Tuning a nanobody against a cysteine-rich Clostridium protein

The surface this nanobody covers is part helix and part loop, with hydrophobic side chains and cysteines lying among charged residues. It belongs to a cysteine-rich VLP domain-containing protein from Clostridium. Nothing here rests on binding measurements: every structure and outcome is computed.

The target sequence is: MRKVDNCKACSASVNVPQKDIDKALEDLKRIKKIKLADDETYIDRLKICSSCQCLEYNTTCNQCGCIVQIKAKVKDSRCPYPKNSKW

The starting nanobody is: EVQLVESGGGLVQPGGSLRLSCAASGFIFSFLPMSWVRQAPGKGLEWVATIGAGGSFTDYVDSVKGRFTISRDNAKKSLYLQMNSLRAEDTAVYYCAANSLLGGPYDPNFLYRGQGTLVTVSS

Predicted structure:
Amino acid sequence: MRKVDNCKACSASVNVPQKDIDKALEDLKRIKKIKLADDETYIDRLKICSSCQCLEYNTTCNQCGCIVQIKAKVKDSRCPYPKNSKW
Amino acid sequence: EVQLVESGGGLVQPGGSLRLSCAASGFIFSFLPMSWVRQAPGKGLEWVATIGAGGSFTDYVDSVKGRFTISRDNAKKSLYLQMNSLRAEDTAVYYCAANSLLGGPYDPNFLYRGQGTLVTVSS
């Protein structure tokens, strides 16, 4: 729809470095009310997201505005795809 | 240590405006969708609005659409709610909240929530 304000690089990330994702994942491990998905589940979820047309910039789902590399690591999380979660 | 600190609440007449601010620290603010939720006296929490991590996704509960605008400044680690055309029904404590990452953008369960700022709309 709108892409006229492409200076989102000034306030929003277009490309998210893996180092920042790794830092966020470490922060998740310290949150007591969050349970982490096992590696197999995480990899499977990311595979599904990588082929989804709702994924923008290889990081951001346009259905919730989440960074998928972070959301997919949360064990009890569900994909927000309308009507039928893809995972 | 995570902190979310709301400000900007106060007393306003019906039809008036307020701008709420939320200062965030202790986590990578730009990686989480953020929400405003509110609690009217004697009621449960009600979701008001959500903005995505990058700022491009926004959505609102029907009762505030066209009157409230959510925004964020990731460089300042700040979340905002511009509230116009306020009504008595908008009276509540407003909380800044970070998305739980469990479901969609409307989930009232949050990873972090601030202490709240009181908005009173009264003649």
């Amino acid at each position: 729809m709108r892409k006229v304000d492409n200076c989102k690089a000034c306030s929003a990330s277009v490309n998210v470095p893996q180092k920042d994702i790794d830092k966020a994942l470490e922060d998740l491990k310290r949150i007591k009310k969050i349970k982490l998905a096992d590696d197999e589940t995480y990899i499977d979820r990311l595979k599904i997201c990588s082929s989804c047309q709702c994924l923008e910039y290889n990081t951001t789902c346009n259905q919730c505005g989440c960074i998928v590399q972070i959301k997919a690591k949360v064990k009890d999380s569900r994909c927000p795809y309308p009507k039928n979660s893809k995972w | 240590e995570v902190q979310l600190v709301e400000s900007g609440g106060g007393l306003v007449q019906p039809g008036g405006s307020l701008r709420l601010s939320c200062a965030a620290s202790g986590f990578i603010f730009s990686f989480l969708p953020m929400s405003w939720v509110r609690q009217a006296p004697g009621k449960g929490l009600e979701w008001v609005a959500t903005i995505g991590a990058g700022g491009s996704f926004t959505d609102y509960v029907d009762s505030v659409k066209g009157r409230f605008t959510i925004s964020r400044d990731n460089a300042k680690k700040s979340l905002y709610l511009q509230m116009n055309s306020l009504r008595a029904e908008d009276t509540a404590v407003y909380y800044c909240a970070a998305n739980s990452l469990l479901g969609g953008p409307y989930d009232p369960n949050f990873l972090y929530r601030g202490q709240g700022t009181l908005v009173t709309v009264s003649s």

Residues are numbered sequentially along each chain, without an antibody scheme. At the start, the binder's CDR1 loop lies against the target helix carrying D20 and A24, and CDR2 meets the target loop around G65. CDR3 reaches target K71 and the loop from V74 to R78, as well as I31 and I34. Each trial makes a substitution in the best binder so far, called the parent, and is judged against it.

The first trial is A53D in CDR2, where the alanine forms a backbone-to-backbone hydrogen bond with target G65. Predicted binding is reduced, and the variant cannot be placed on the target reliably. With the two backbones so close, there is probably little room for a larger side chain or for the water a carboxylate needs.

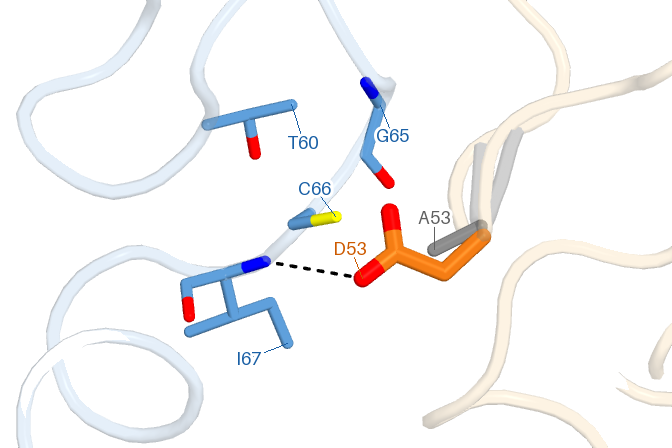
A53D beside target T60, G65, C66 and I67, with the old side chain in gray, the new one in orange and target residues in blue. These views use one predicted model apiece and draw its polar contacts as dashes; the description keeps to bonds found in a majority of the models.

Next comes S100D, at a CDR3 serine with no consistent target contact. Predicted binding is essentially unchanged, so the serine stays. The aspartate only grazes target I34, and its charge appears to find no partner.

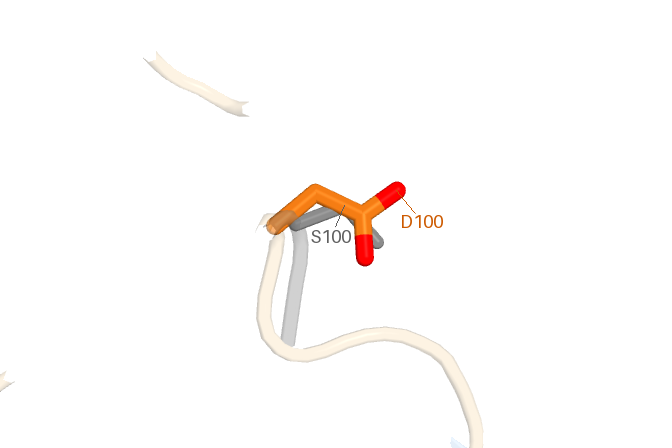
S100D, with no target residue close enough to be drawn.

L102W changes a CDR3 leucine that rests against target D76 while its backbone hydrogen-bonds to S77 and to the backbone of R78. The variant ranks worse, and its position on the target is uncertain. The bulky indole may be hard to fit without pulling the loop away from those partners.

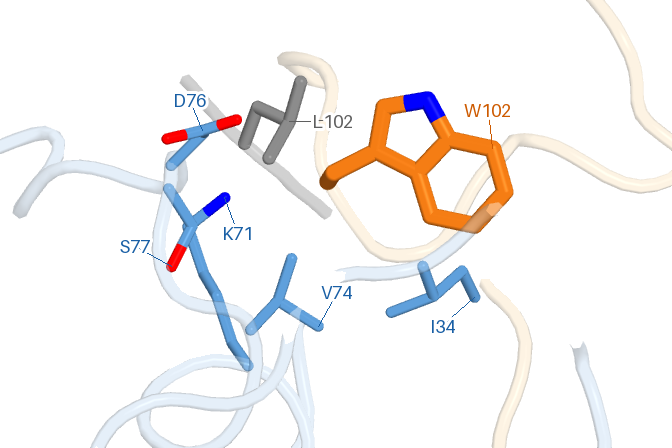
L102W among target I34, K71, V74, D76 and S77.

Farther along CDR3, F110I replaces a phenylalanine that has no lasting contact with the target in this parent. The calculation disfavors it and finds no convincing arrangement of the complex. Direct contacts do not explain this, though a beta-branched side chain might alter the shape of the loop.

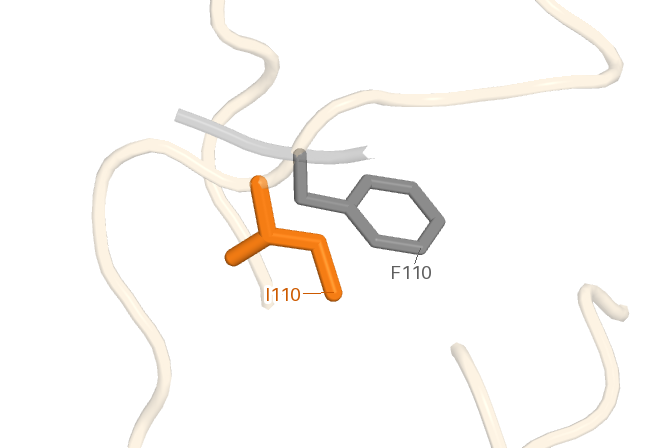
The F110I site, with no target residue in drawing range.

In CDR1, I28T alters an isoleucine that leans on target A24. Predicted binding is improved, and this design becomes the parent. The threonine keeps the A24 contact and hydrogen-bonds to target D27 through both its side chain and its backbone. A small hydroxyl-bearing residue seems to suit this acidic helix face better than a pure hydrocarbon does.

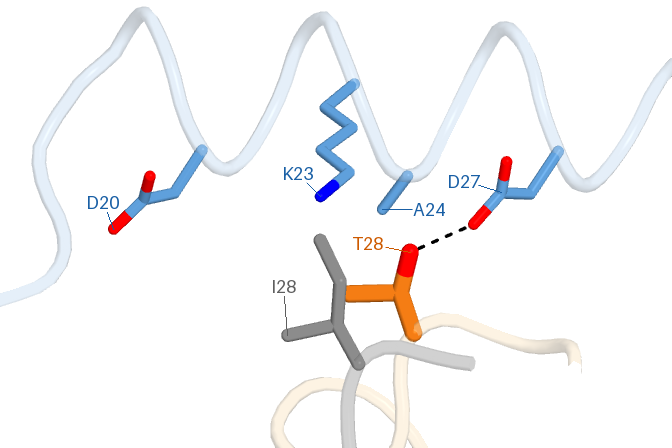
I28T alongside target D20, K23, A24 and D27.

With T28 in place, the next trial is L101N. This CDR3 leucine touches target V74, and its backbone hydrogen-bonds to K71 and S77. The result is a far poorer predicted binder with no dependable placement. Asparagine is close to leucine in size but polar, so the likely cost is the loss of hydrophobic contact that steadies the backbone against its partners.

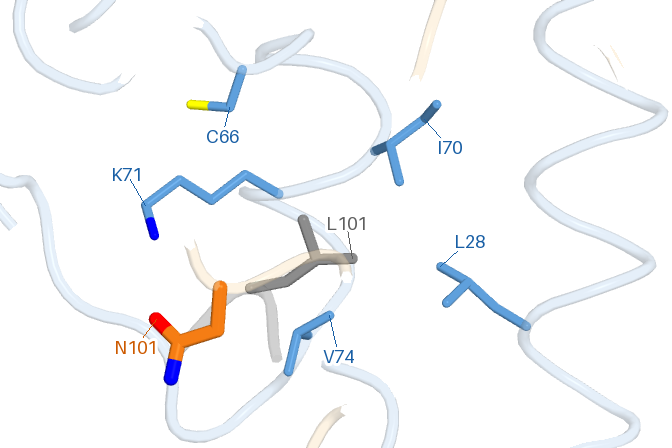
L101N with target L28, C66, I70, K71 and V74.

L111E changes another CDR3 leucine, which sits against target I31 and I34 and, in this parent, makes a backbone hydrogen bond to K33. It ranks far worse, and the calculation cannot settle on a bound structure. Pressing a carboxylate against isoleucines is probably costly, even with a lysine nearby.

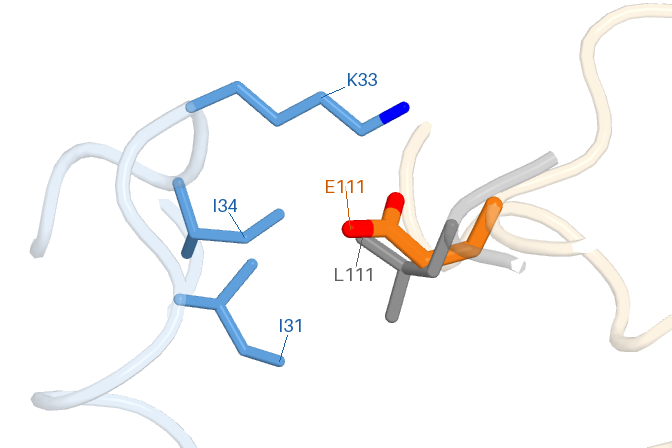
L111E next to target I31, K33 and I34.

G104L adds a side chain to a CDR3 glycine that only brushes target P80. Predicted binding is reduced, even though the leucine now rests on P80 and binder L101 gains contact with target C66. The added contacts do not account for the loss. Glycine may allow a backbone turn that leucine strains.

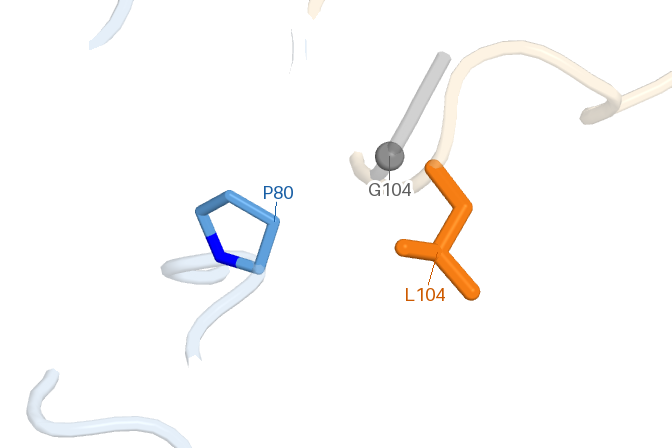
G104L and target P80.

Back in CDR1, P33K replaces a proline lying against target C66. The calculation strongly disfavors it and yields no trustworthy complex. A compact, rigid ring has given way to a long charged chain, which plausibly both crowds the cysteine and loosens the binder's loop.

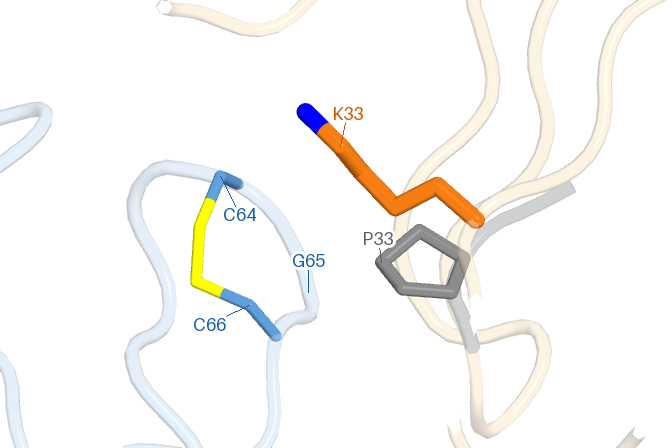
P33K by target C64, G65 and C66.

F31A removes a CDR1 aromatic ring that, in this parent, contacts target V16, D20, I21, A24 and I70. Predicted binding is greatly improved, and F31A joins I28T in the parent. The alanine only skims V16, D20, A24, I67 and I70, but binder T28 now reaches target D20, and binder S30 hydrogen-bonds to it. The ring may have been propping CDR1 away from the helix. A residue can touch much of the target and still be a poor fit.

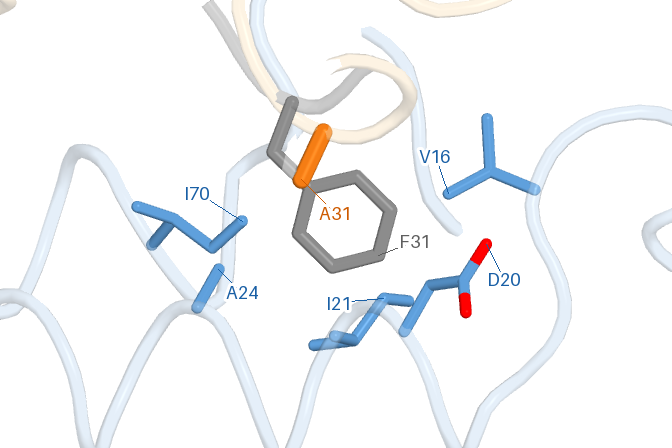
F31A facing target V16, D20, I21, A24 and I70.

L101T returns to the CDR3 leucine that contacts target V74 and bonds through its backbone to K71 and S77. It ranks worse than the new parent. The threonine keeps the K71 bond but loses S77 and V74, and binder L102 takes up contact with V74 instead. Together with L101N, this suggests that the position needs the reach and hydrophobic character of leucine.

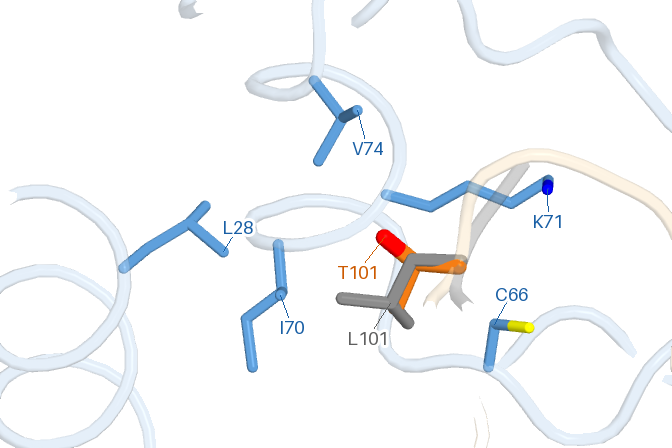
L101T with target L28, C66, I70, K71 and V74.

G103E alters a CDR3 glycine whose backbone hydrogen-bonds to target K71. The variant ranks about level with the parent and is not carried forward. The glutamate preserves that bond and adds a salt bridge to target R78. The attraction may be offset by the cost of ordering and partly desolvating flexible, charged side chains.

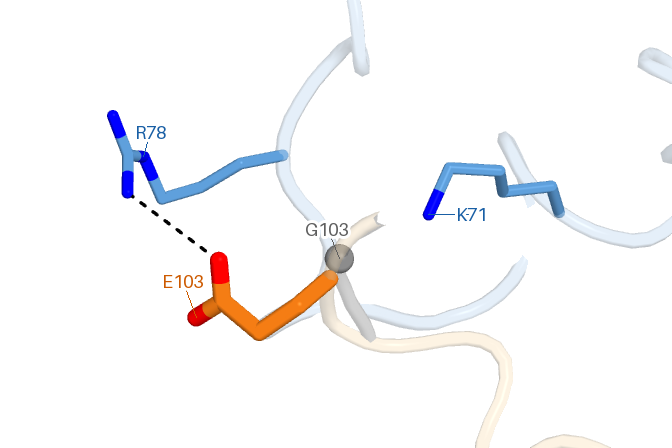
G103E near target K71 and R78.

In CDR2, F57H changes a phenylalanine that lies along the target loop from N62 to G65. This is a better predicted binder, and it becomes the parent. The histidine keeps contact with N62, meets target M1, R2 and K3, and hydrogen-bonds to E56. Elsewhere, binder S56 pairs its backbone with that of target V4, binder T50 meets target M1, and binder P33 meets target G65. The smaller, polar ring seems to help the target's N-terminal segment settle along CDR2.

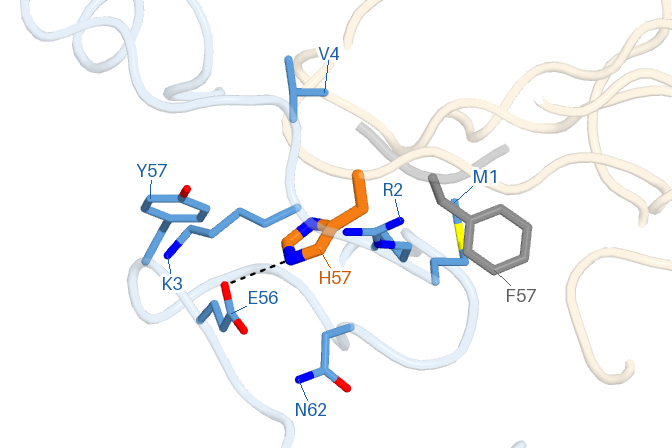
F57H among target M1, R2, K3, V4, E56, Y57 and N62.

F110L revisits the CDR3 phenylalanine, whose backbone now hydrogen-bonds to target K33. Predicted binding is about the same, and F110 is retained. The leucine makes only glancing contact with K33. An aromatic ring thus appears dispensable, and the earlier isoleucine result may reflect side-chain shape, although the two trials have different parents.

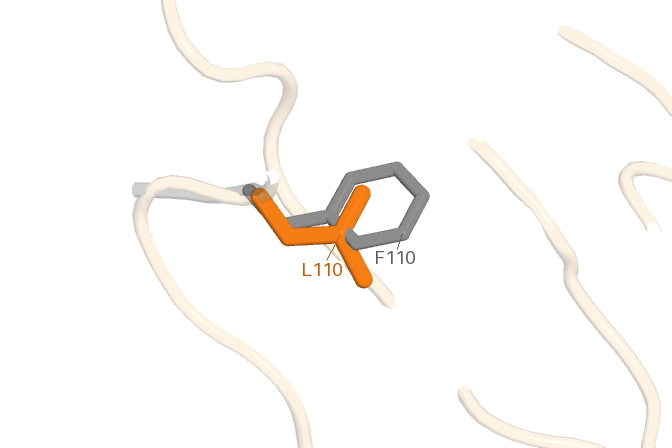
F110L, with no target residue near enough to show.

G103N is another substitution at the glycine that bonds to target K71. The calculation has no real preference, so the parent stands. Asparagine keeps the backbone hydrogen bond, as glutamate does, which suggests that the main chain does the work here.

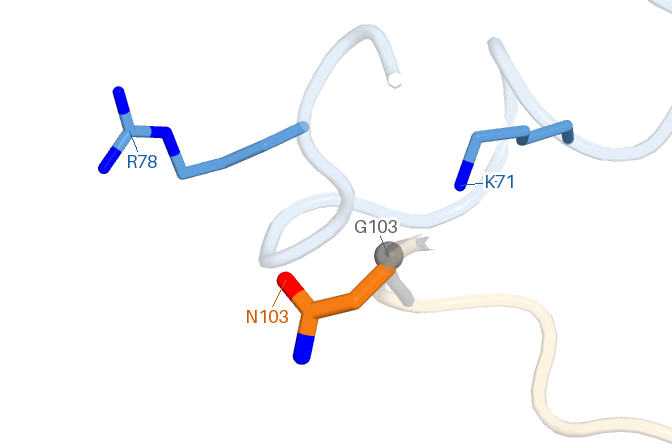
G103N near target K71 and R78.

G55I replaces a CDR2 glycine in faint contact with target V4 and V14. Predicted binding is reduced. The isoleucine settles against V14, and binder H57 gains a hydrogen bond to the backbone of target N62. However, binder S56 loses its backbone pairing with V4 and its contact with V14, and binder T50 loses target M1. The added bulk seems to displace its neighbor and unseat the target's N-terminal segment.

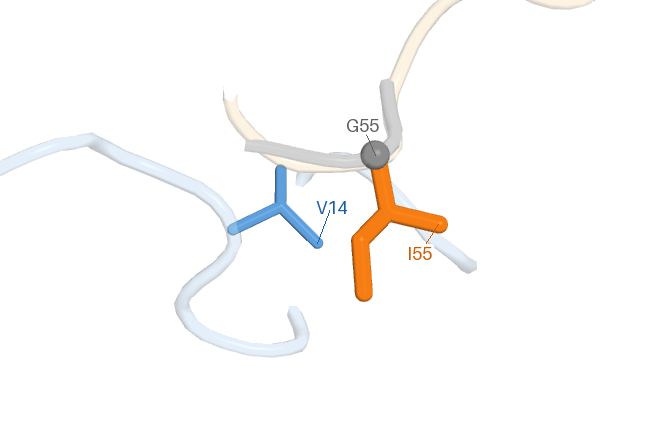
G55I and target V14.

N99H changes a CDR3 asparagine that has no regular partner on the target. The ranking is essentially unchanged, and the substitution is not kept. The histidine reaches target C66, but that contact apparently adds little.

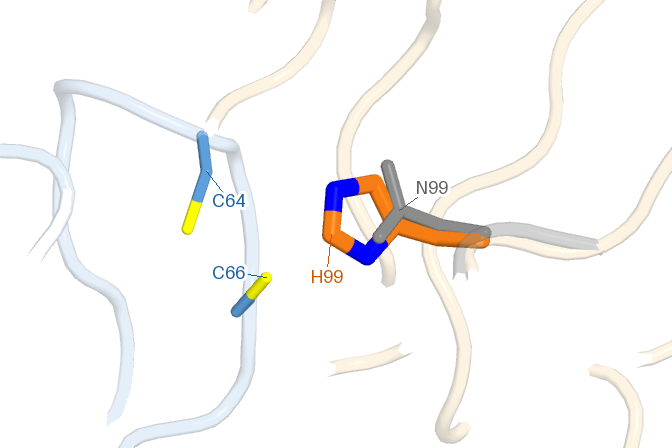
N99H beside target C64 and C66.

The best design overall is I28T+F31A+F57H. It ranks far better than the starting nanobody, and its interface is predicted with confidence.

Its sequence is: EVQLVESGGGLVQPGGSLRLSCAASGFTFSALPMSWVRQAPGKGLEWVATIGAGGSHTDYVDSVKGRFTISRDNAKKSLYLQMNSLRAEDTAVYYCAANSLLGGPYDPNFLYRGQGTLVTVSS

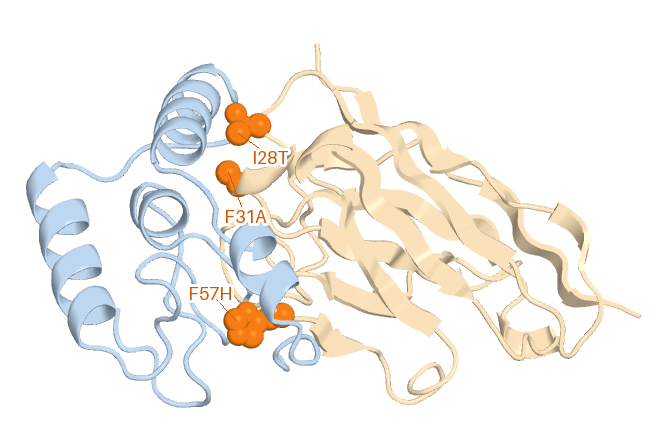
The whole final complex, with the target in pale blue, the binder in pale orange and the side chains that differ from the start as orange spheres.

Against the target's helix, the predictions favor small side chains in CDR1. Threonine at binder position 28 hydrogen-bonds to target D27, serine at 30 does the same with target D20, and alanine at 31 seems to leave them room. Proline at 33 suits target G65 and C66 far better than lysine does.

In CDR2, they favor a close backbone approach: alanine at 53 against target G65, glycine at 55, and a polar histidine ring at 57 facing target E56. In that arrangement, the backbones of binder S56 and T58 pair with those of target V4 and R2.

In CDR3, they favor leucines at 101, 102 and 111, which cover target I70 and V74, D76, and I31 and I34 respectively. The binder backbone from 101 to 103 supplies hydrogen bonds to target K71, S77 and R78. Binder positions 99, 100 and 103 tolerate the substitutions tried without benefiting, and 110 does best with phenylalanine or leucine.

The calculation argues against polar or charged replacements at binder 101 and 111, charged residues at 33 and 53, and extra bulk at 31, 55, 102 and 104. On this target, predicted binding appears to depend more on side chains that let the loops lie close and hydrogen-bond than on simply adding contacts.